The target is a bacterial four-helix bundle protein, or possibly one domain of it. The site lies mostly along its C-terminal helix, with lysines from a neighboring helix and the start of the chain close by. The binder is a nanobody with three variable loops, CDR1 to CDR3, and its residues are numbered sequentially rather than by an antibody scheme.

Target sequence: MNNKYSDLEERTEKFSLSVRDFCFSLKKDIINNEYIKQLIRAAGSIGANYIEANDGLGNKDKKMKIRISKKEAKESAYWLKHLLVNESGDAEKKRHELISEANQLVLIFASILRKLDD

Starting nanobody: QWQLVESGGGLVQAGGSLRLSCTASGRSLSRLVIGWYRQTAGNEREWVAYIEDDGDTGYADSVKGRFTISRDNAKNTVYLQMNSLKPEDTAVYYCAAFDYDPNTDDLNKPKISWGQGTPVTVSS

The predicted pose of the binder on its target:
């Protein structure tokens, strides 16, 4: 089994699925639906671009895709902050957990980009 | 091989200020992505702030506007300035560097180097 690409790819996939499941649990309204659309796109794009970066690209193209993954992680945190959640403590706790994970992905991608600049 | 050392923690009254320092020996921090985390008993470490090698920063919502992360490359140090402290800020604060093991090329497994932690207690 090729573990070289699985840990971070799995982590980004898990993040996207966690965001999807969180958004599914939210009450729908016309304003919040727009924020949810932006968040779902951004969260899914993190892993999609990272997988593409790992798919045999040259160093310059790999860096470009990882920069996109980093940008989408920052954007995911942004939309998570804007979501309208109910007053449930569980929902607010989950939102904060997802924001924390998004920011940790930013740190991870920033460190990868630094390594590739060697 | 190289180490992160936090300092500056202590006991402070609510509304007060503290500045935490994260200093490295054996490696330059200027090219690293640095995060601050905090931990209360029985809980996982909570992300607080980060500073990238290019100077971009991010903050947890609970500290935004009150905490400021900064870098002094001449002193090989990253700071966390904590103002308007609340009892809820009581925790052990950890500095973390996100990097890679120089002996591997596995980009999927970033190495996280942690400091020992510095306790902060905010009394009401």
């Amino acid at each position: 089994m090729n573990n070289k690409y699985s840990d971070l790819e799995e982590r980004t996939e898990k993040f996207s699925l966690s965001v999807r499941d969180f958004c599914f649990s939210l009450k729908k309204d016309i304003i919040n639906n727009e924020y949810i659309k932006q968040l779902i796109r951004a969260a899914g794009s993190i892993g999609a671009n990272y997988i593409e970066a790992n798919d045999g690209l040259g160093n310059k193209d790999k860096k470009m895709k990882i920069r996109i993954s980093k940008k989408e992680a920052k954007e995911s945190a942004y939309w998570l902050k804007h979501l309208l959640v109910n007053e449930s403590g569980d929902a607010e706790k989950k939102r904060h957990e997802l924001i924390s994970e998004a920011n940790q992905l930013v740190l991870i991608f920033a460190s990868i980009l630094r390594k590739l600049d060697d | 091989q190289w180490q992160l050392v936090e300092s500056g923690g202590g006991l402070v009254q609510a509304g007060g200020s503290l500045r935490l320092s994260c200093t490295a020996s054996g490696r330059s921090l200027s090219r690293l992505v640095i995060g601050w985390y905090r931990q209360t008993a029985g809980n996982e470490r909570e992300w607080v702030a980060y500073i990238e090698d290019d100077g971009d920063t991010g903050y947890a919502d609970s500290v935004k506007g009150r905490f400021t992360i900064s870098r002094d490359n001449a002193k090989n140090t990253v700071y966390l300035q904590m103002n308007s402290l609340k009892p809820e800020d009581t925790a052990v604060y950890y500095c973390a560097a996100f990097d890679y093991d120089p002996n591997t090329d596995d980009l999927n497994k970033p190495k996280i180097s942690w400091g020992q932690g510095t306790p902060v207690t905010v009394s009401s």

All structures and effects of edits described here are computed, not measured. Each round edits the best design so far, called the parent, and is compared with it.

Round 1 makes P110G in CDR3, where the proline rests against target I108. The predicted interface is better than the parent's, and the edit is kept. The glycine has no steady contact of its own, but its neighbors rearrange. Binder D99 gains a salt bridge to target K115, and binder Y100 moves from that lysine to target I108, while binder L107 and N108 lose contacts. Glycine allows backbone angles that proline forbids, so the loop probably settles more comfortably.

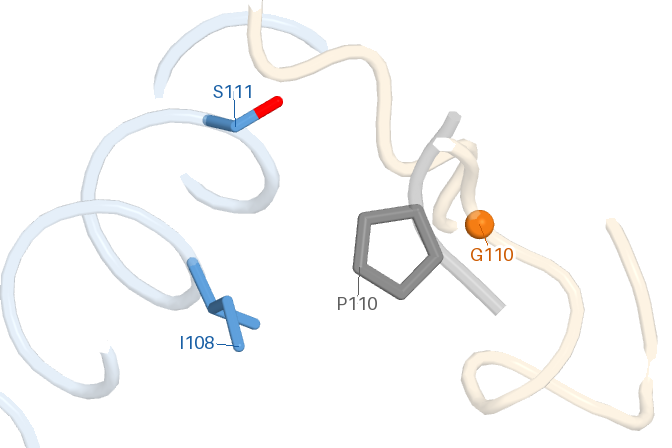
P110G beside target I108 and S111, with the old side chain in gray, the new residue in orange and target residues in blue. These views use one predicted model apiece and draw its polar contacts as dashes; some don't hold up in repeat predictions, and the text doesn't count them.

Round 2 tries I112N, replacing a CDR3 isoleucine that only grazes target Q104. The edit is predicted to reduce affinity and is dropped. The variant cannot be placed on the target with confidence. So faint a contact hardly explains that, though the isoleucine may help support the nanobody's own loop.

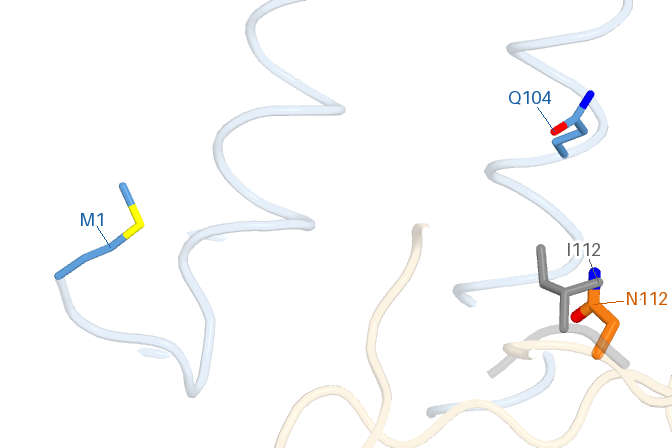
I112N, with target M1 and Q104.

Round 3 turns to CDR1 with R27Y. The arginine sits near target K115, one positive charge beside another. With tyrosine installed, the nanobody is expected to bind about equally well, so the parent keeps R27. The tyrosine finds no lasting partner. Elsewhere, binder N43 gains a hydrogen bond to target K93 and binder N108 leaves target L8. The repulsion apparently costs little.

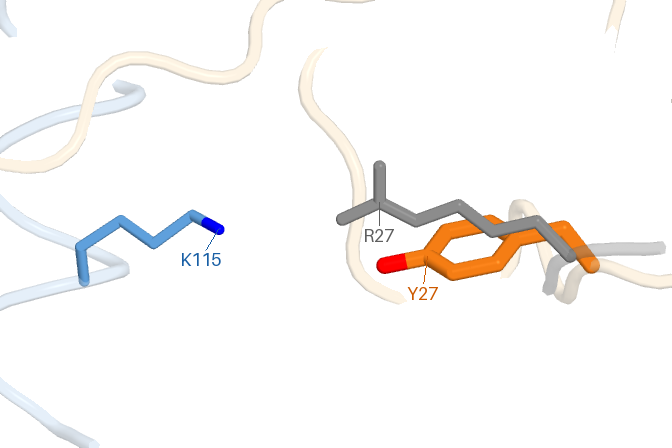
R27Y, with target K115.

Round 4 combines V33D+Y100W. In CDR1, V33 sits against target L107, A110 and S111. In CDR3, Y100 touches target I108 and makes a backbone hydrogen bond to S111. Given both edits, the variant is expected to fall far short of the parent, and neither is kept. No reliable pose emerges. A charge on a largely nonpolar patch could be responsible, as could the bulkier ring, and this round cannot separate them.

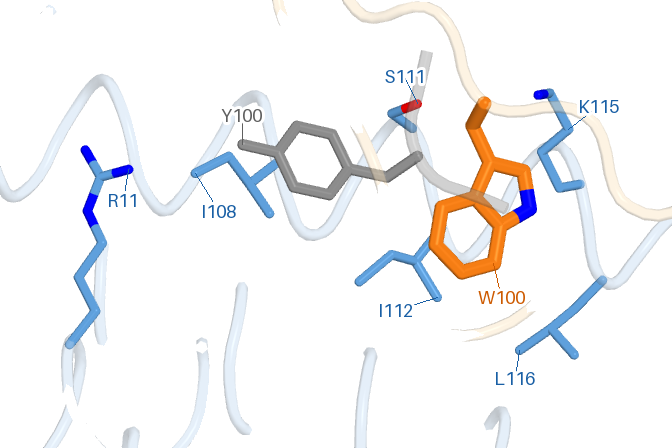
Y100W laid onto the earlier design's pose, near target I108, S111, I112 and K115.

Round 5 makes D101P+K109S, both in CDR3. The aspartate just brushes target K115, and the lysine just brushes target S6. Carrying the pair, the nanobody improves in predicted binding and becomes the parent. P101 still only skims K115, and S109 holds no steady contact. Around them, binder Y100 now packs against target Y5 and K115, and binder T104 gains a backbone hydrogen bond to K115.

Meanwhile, binder R27 no longer sits near that lysine, D99 loses its salt bridge to it, and binder F98 gives up a backbone hydrogen bond to target S111. The benefit seems to come from reshaping the loop, though neither edit can be credited alone.

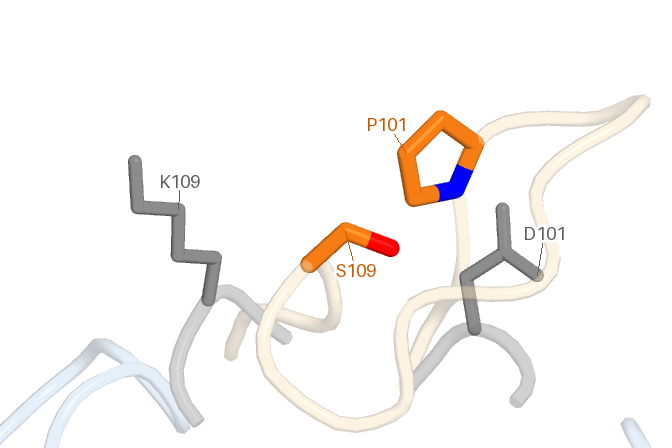
D101P+K109S with the old binder laid onto the new pose, and no target residue near enough to draw.

Round 6 tests G35T, at a CDR1 glycine in marginal contact with target L107. The prediction is a large loss of affinity, so glycine stays. There is no trustworthy pose to inspect. Threonine adds a branched side chain where there was none, and the space beside the target's leucine may be too tight for it.

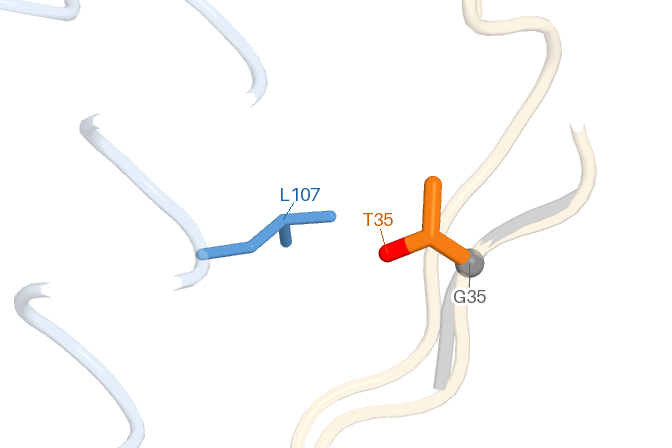
G35T laid onto the earlier design's pose, with target L107.

Round 7 pairs Y100I+G110M in CDR3. By now Y100 lies against target Y5, S111, I112 and K115, and G110 shares a backbone-to-backbone hydrogen bond with target Y5. The modelled interface is far worse than the parent's, and both edits are discarded. The variant's placement is uncertain. Isoleucine may fail to cover the ring's broad footprint, methionine may disfavor the backbone shape that glycine allows, or both.

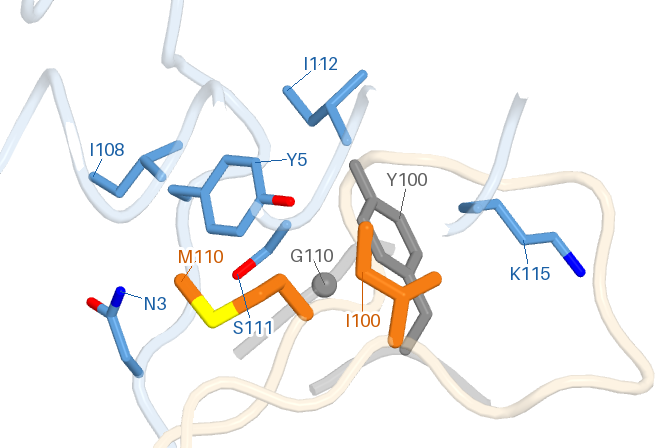
Y100I+G110M, with target residues including Y5, S111, I112 and K115.

Round 8 makes V33P, at the CDR1 valine that meets target L107, A110 and S111. The edit is predicted to enhance affinity and joins the parent. Proline touches the same residues. Elsewhere, binder W47 gains contact with target S100 and binder E52 gains a salt bridge to target K74, although binder K64 nears the like-charged target K81 and binder N108 loses a hydrogen bond to target Y50. Proline plausibly preserves the compact nonpolar fit while stiffening the backbone.

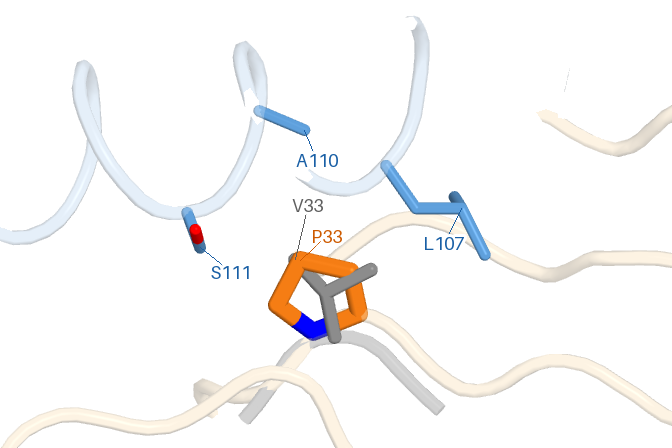
V33P, with target L107, A110 and S111.

Round 9 tries D53N in CDR2, where the aspartate leans on target R114. With asparagine in place, the nanobody is predicted to be an equivalent binder, and the parent stands. N53 only lightly touches target A110 and R114, but that arginine picks up a salt bridge from binder D99 and a backbone hydrogen bond with binder R31. These new partners may make up for the lost aspartate.

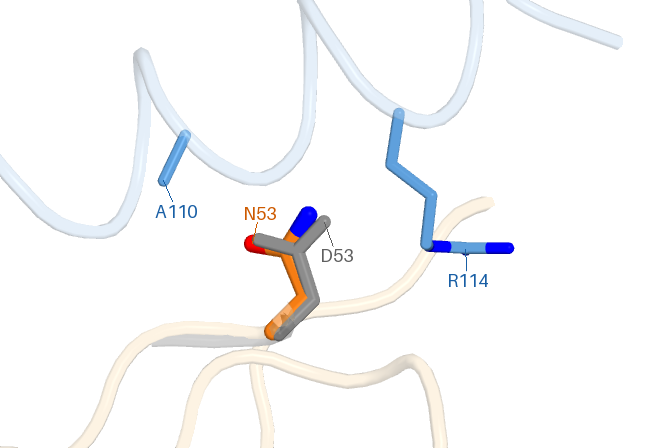
D53N, with target A110 and R114.

Round 10 makes P33K, replacing the proline seated on target L107, A110 and S111. The variant is expected to bind far less well than the parent and is set aside. It yields no dependable pose. A long, charged side chain probably suits this close, mostly nonpolar spot poorly, especially with the positive target R114 nearby.

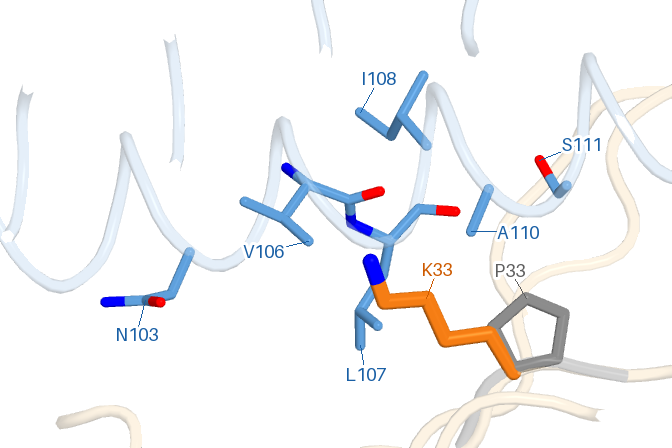
P33K laid onto the earlier design's pose, with target residues including L107, A110 and S111.

Round 11 puts P33G at the same spot, removing the ring that covers those target residues. With glycine, the nanobody is severely impaired in predicted binding, so proline remains. G33 scarcely reaches target L107, and binder F98 loses target Y5, although binder N108 regains its hydrogen bond to target Y50. Being small is apparently not enough, as the position seems to need some nonpolar bulk against the helix.

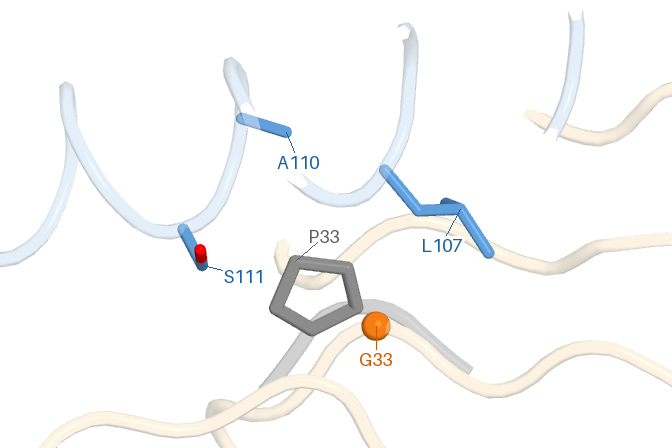
P33G, with target L107, A110 and S111.

Round 12 tests E52Y in CDR2, where the glutamate forms salt bridges with target K70 and K74. Predicted affinity drops steeply, and the edit is rejected. No convincing arrangement of the complex is found. Tyrosine cannot supply the negative charge that complements those lysines, and its ring may also crowd them.

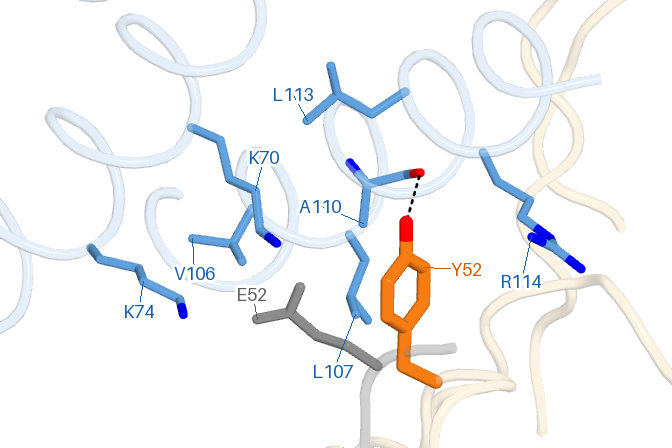
E52Y, with target residues including K70, K74 and A110.

Round 13 makes Y100E alone, replacing the CDR3 ring that spans target Y5, S111, I112 and K115. The computed interface is worse than the parent's, so tyrosine is retained. Glutamate touches and hydrogen-bonds to target Y5 but loses the other contacts. Binder F98 also leaves Y5, and binder T104 loses its bond to target K115. An acid might look like a natural partner for that lysine, yet no salt bridge appears, which suggests that broad packing matters more here.

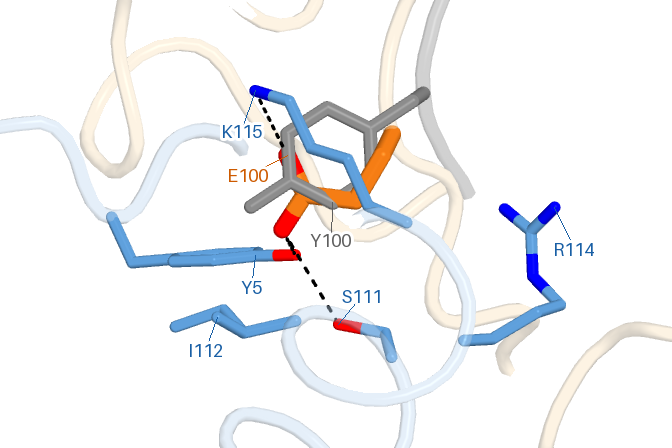
Y100E, with target Y5, S111, I112, R114 and K115.

Round 14 combines Y50L+I112Y. In CDR2, Y50 lies across target N103, V106 and L107. In CDR3, I112 now touches target Y5 and Q104 and shares a backbone hydrogen bond with target N3. With both edits installed, the nanobody is predicted to be an inferior binder, and the parent is unchanged.

Binder L50 keeps V106 and L107 but misses N103, while binder Y112 trades the old contacts for target L107. Binder P33 loses that leucine, and binder Y37 touches target Q104 without its former hydrogen bond. Reduced reach at 50 or extra bulk at 112 could each be to blame.

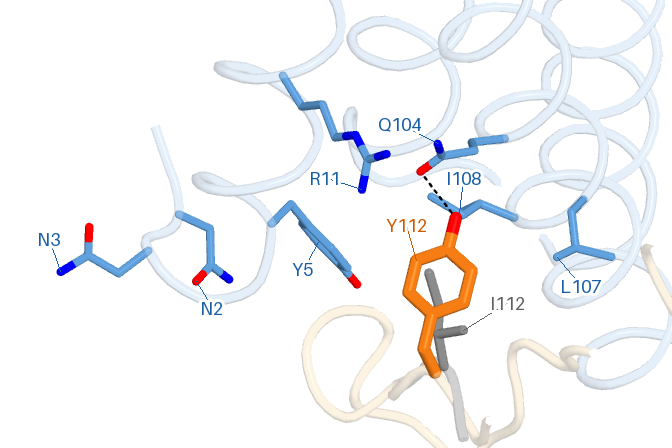
I112Y, with target residues including N3, Y5, Q104 and L107.

Round 15 tries F98L in CDR3, where the phenylalanine nestles among target Y5, Q104, L107 and I108. The variant is expected to fall short of the parent and is not carried forward. Leucine touches only target S111. Binder P33 loses target L107, and contacts shift at framework residues Y37, W47 and D61. Leucine is hydrophobic too, but it seems to lack the broad, flat surface that links the target's helix to its N-terminal loop.

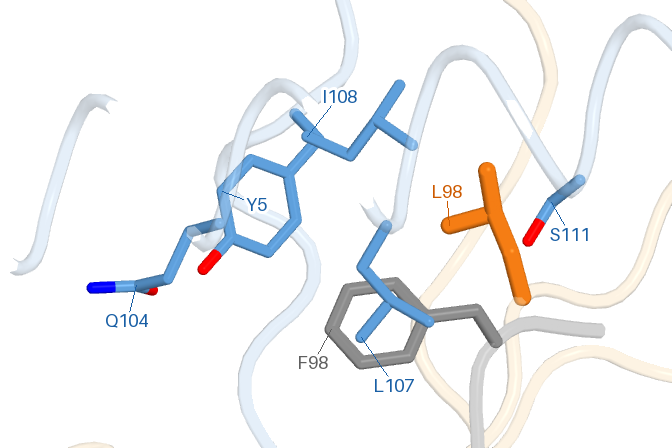
F98L, with target Y5, Q104, L107, I108 and S111.

Round 16 makes P33D, again at the CDR1 proline facing target L107, A110 and S111. The result is a large predicted loss of affinity, and proline is kept. Aspartate holds on to target L107 and even forms a salt bridge with R114, but it gives up A110 and S111, and binder F98 loses target Y5. The new charge pair probably cannot repay the lost packing and the cost of partly burying an acid.

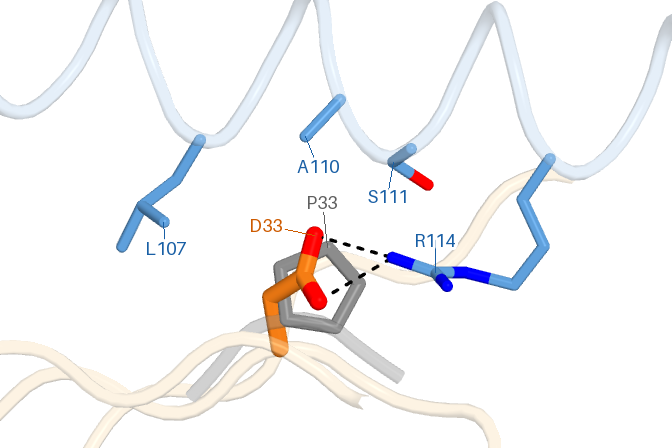
P33D, with target L107, A110, S111 and R114.

The best design overall is the one from round 8, carrying V33P+D101P+K109S+P110G. It is predicted to bind far better than the starting nanobody, and its interface is modelled with confidence.

Final nanobody: QWQLVESGGGLVQAGGSLRLSCTASGRSLSRLPIGWYRQTAGNEREWVAYIEDDGDTGYADSVKGRFTISRDNAKNTVYLQMNSLKPEDTAVYYCAAFDYPPNTDDLNSGKISWGQGTPVTVSS

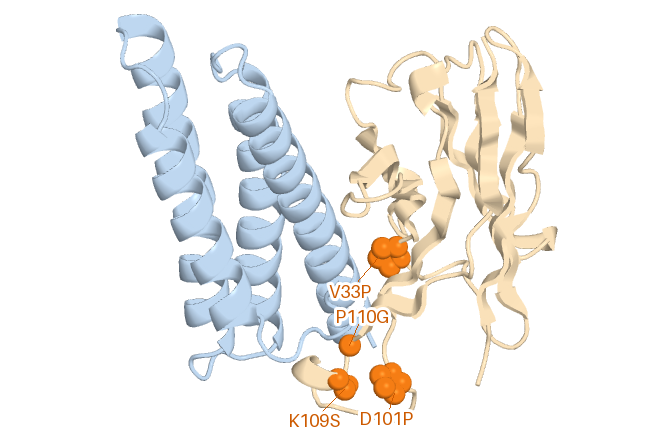
The whole final complex, with the target in pale blue, the binder in pale orange and side chains that differ from the start as orange spheres.

Against this target, the predictions favor close nonpolar packing along the helix from N103 to K115. Binder position 33 wants a compact, uncharged side chain, with proline ahead of valine. Aromatic rings at binder 98 and 100 reach both the helix and target Y5. Binder Y50 and I112 extend the packing, though the evidence for each is less direct. At the edge, the predictions favor an acid at binder 52, facing target K70 and K74, while the charges at binder 27 and 53 appear dispensable.

Loop shape seems to count as well, with glycine favored at binder 110 and P101 and S109 favored as a pair. The changes to avoid are charge or glycine at 33, added bulk at 35, loss of the acid at 52, asparagine at 112, and trading the rings at 98 and 100 for smaller side chains.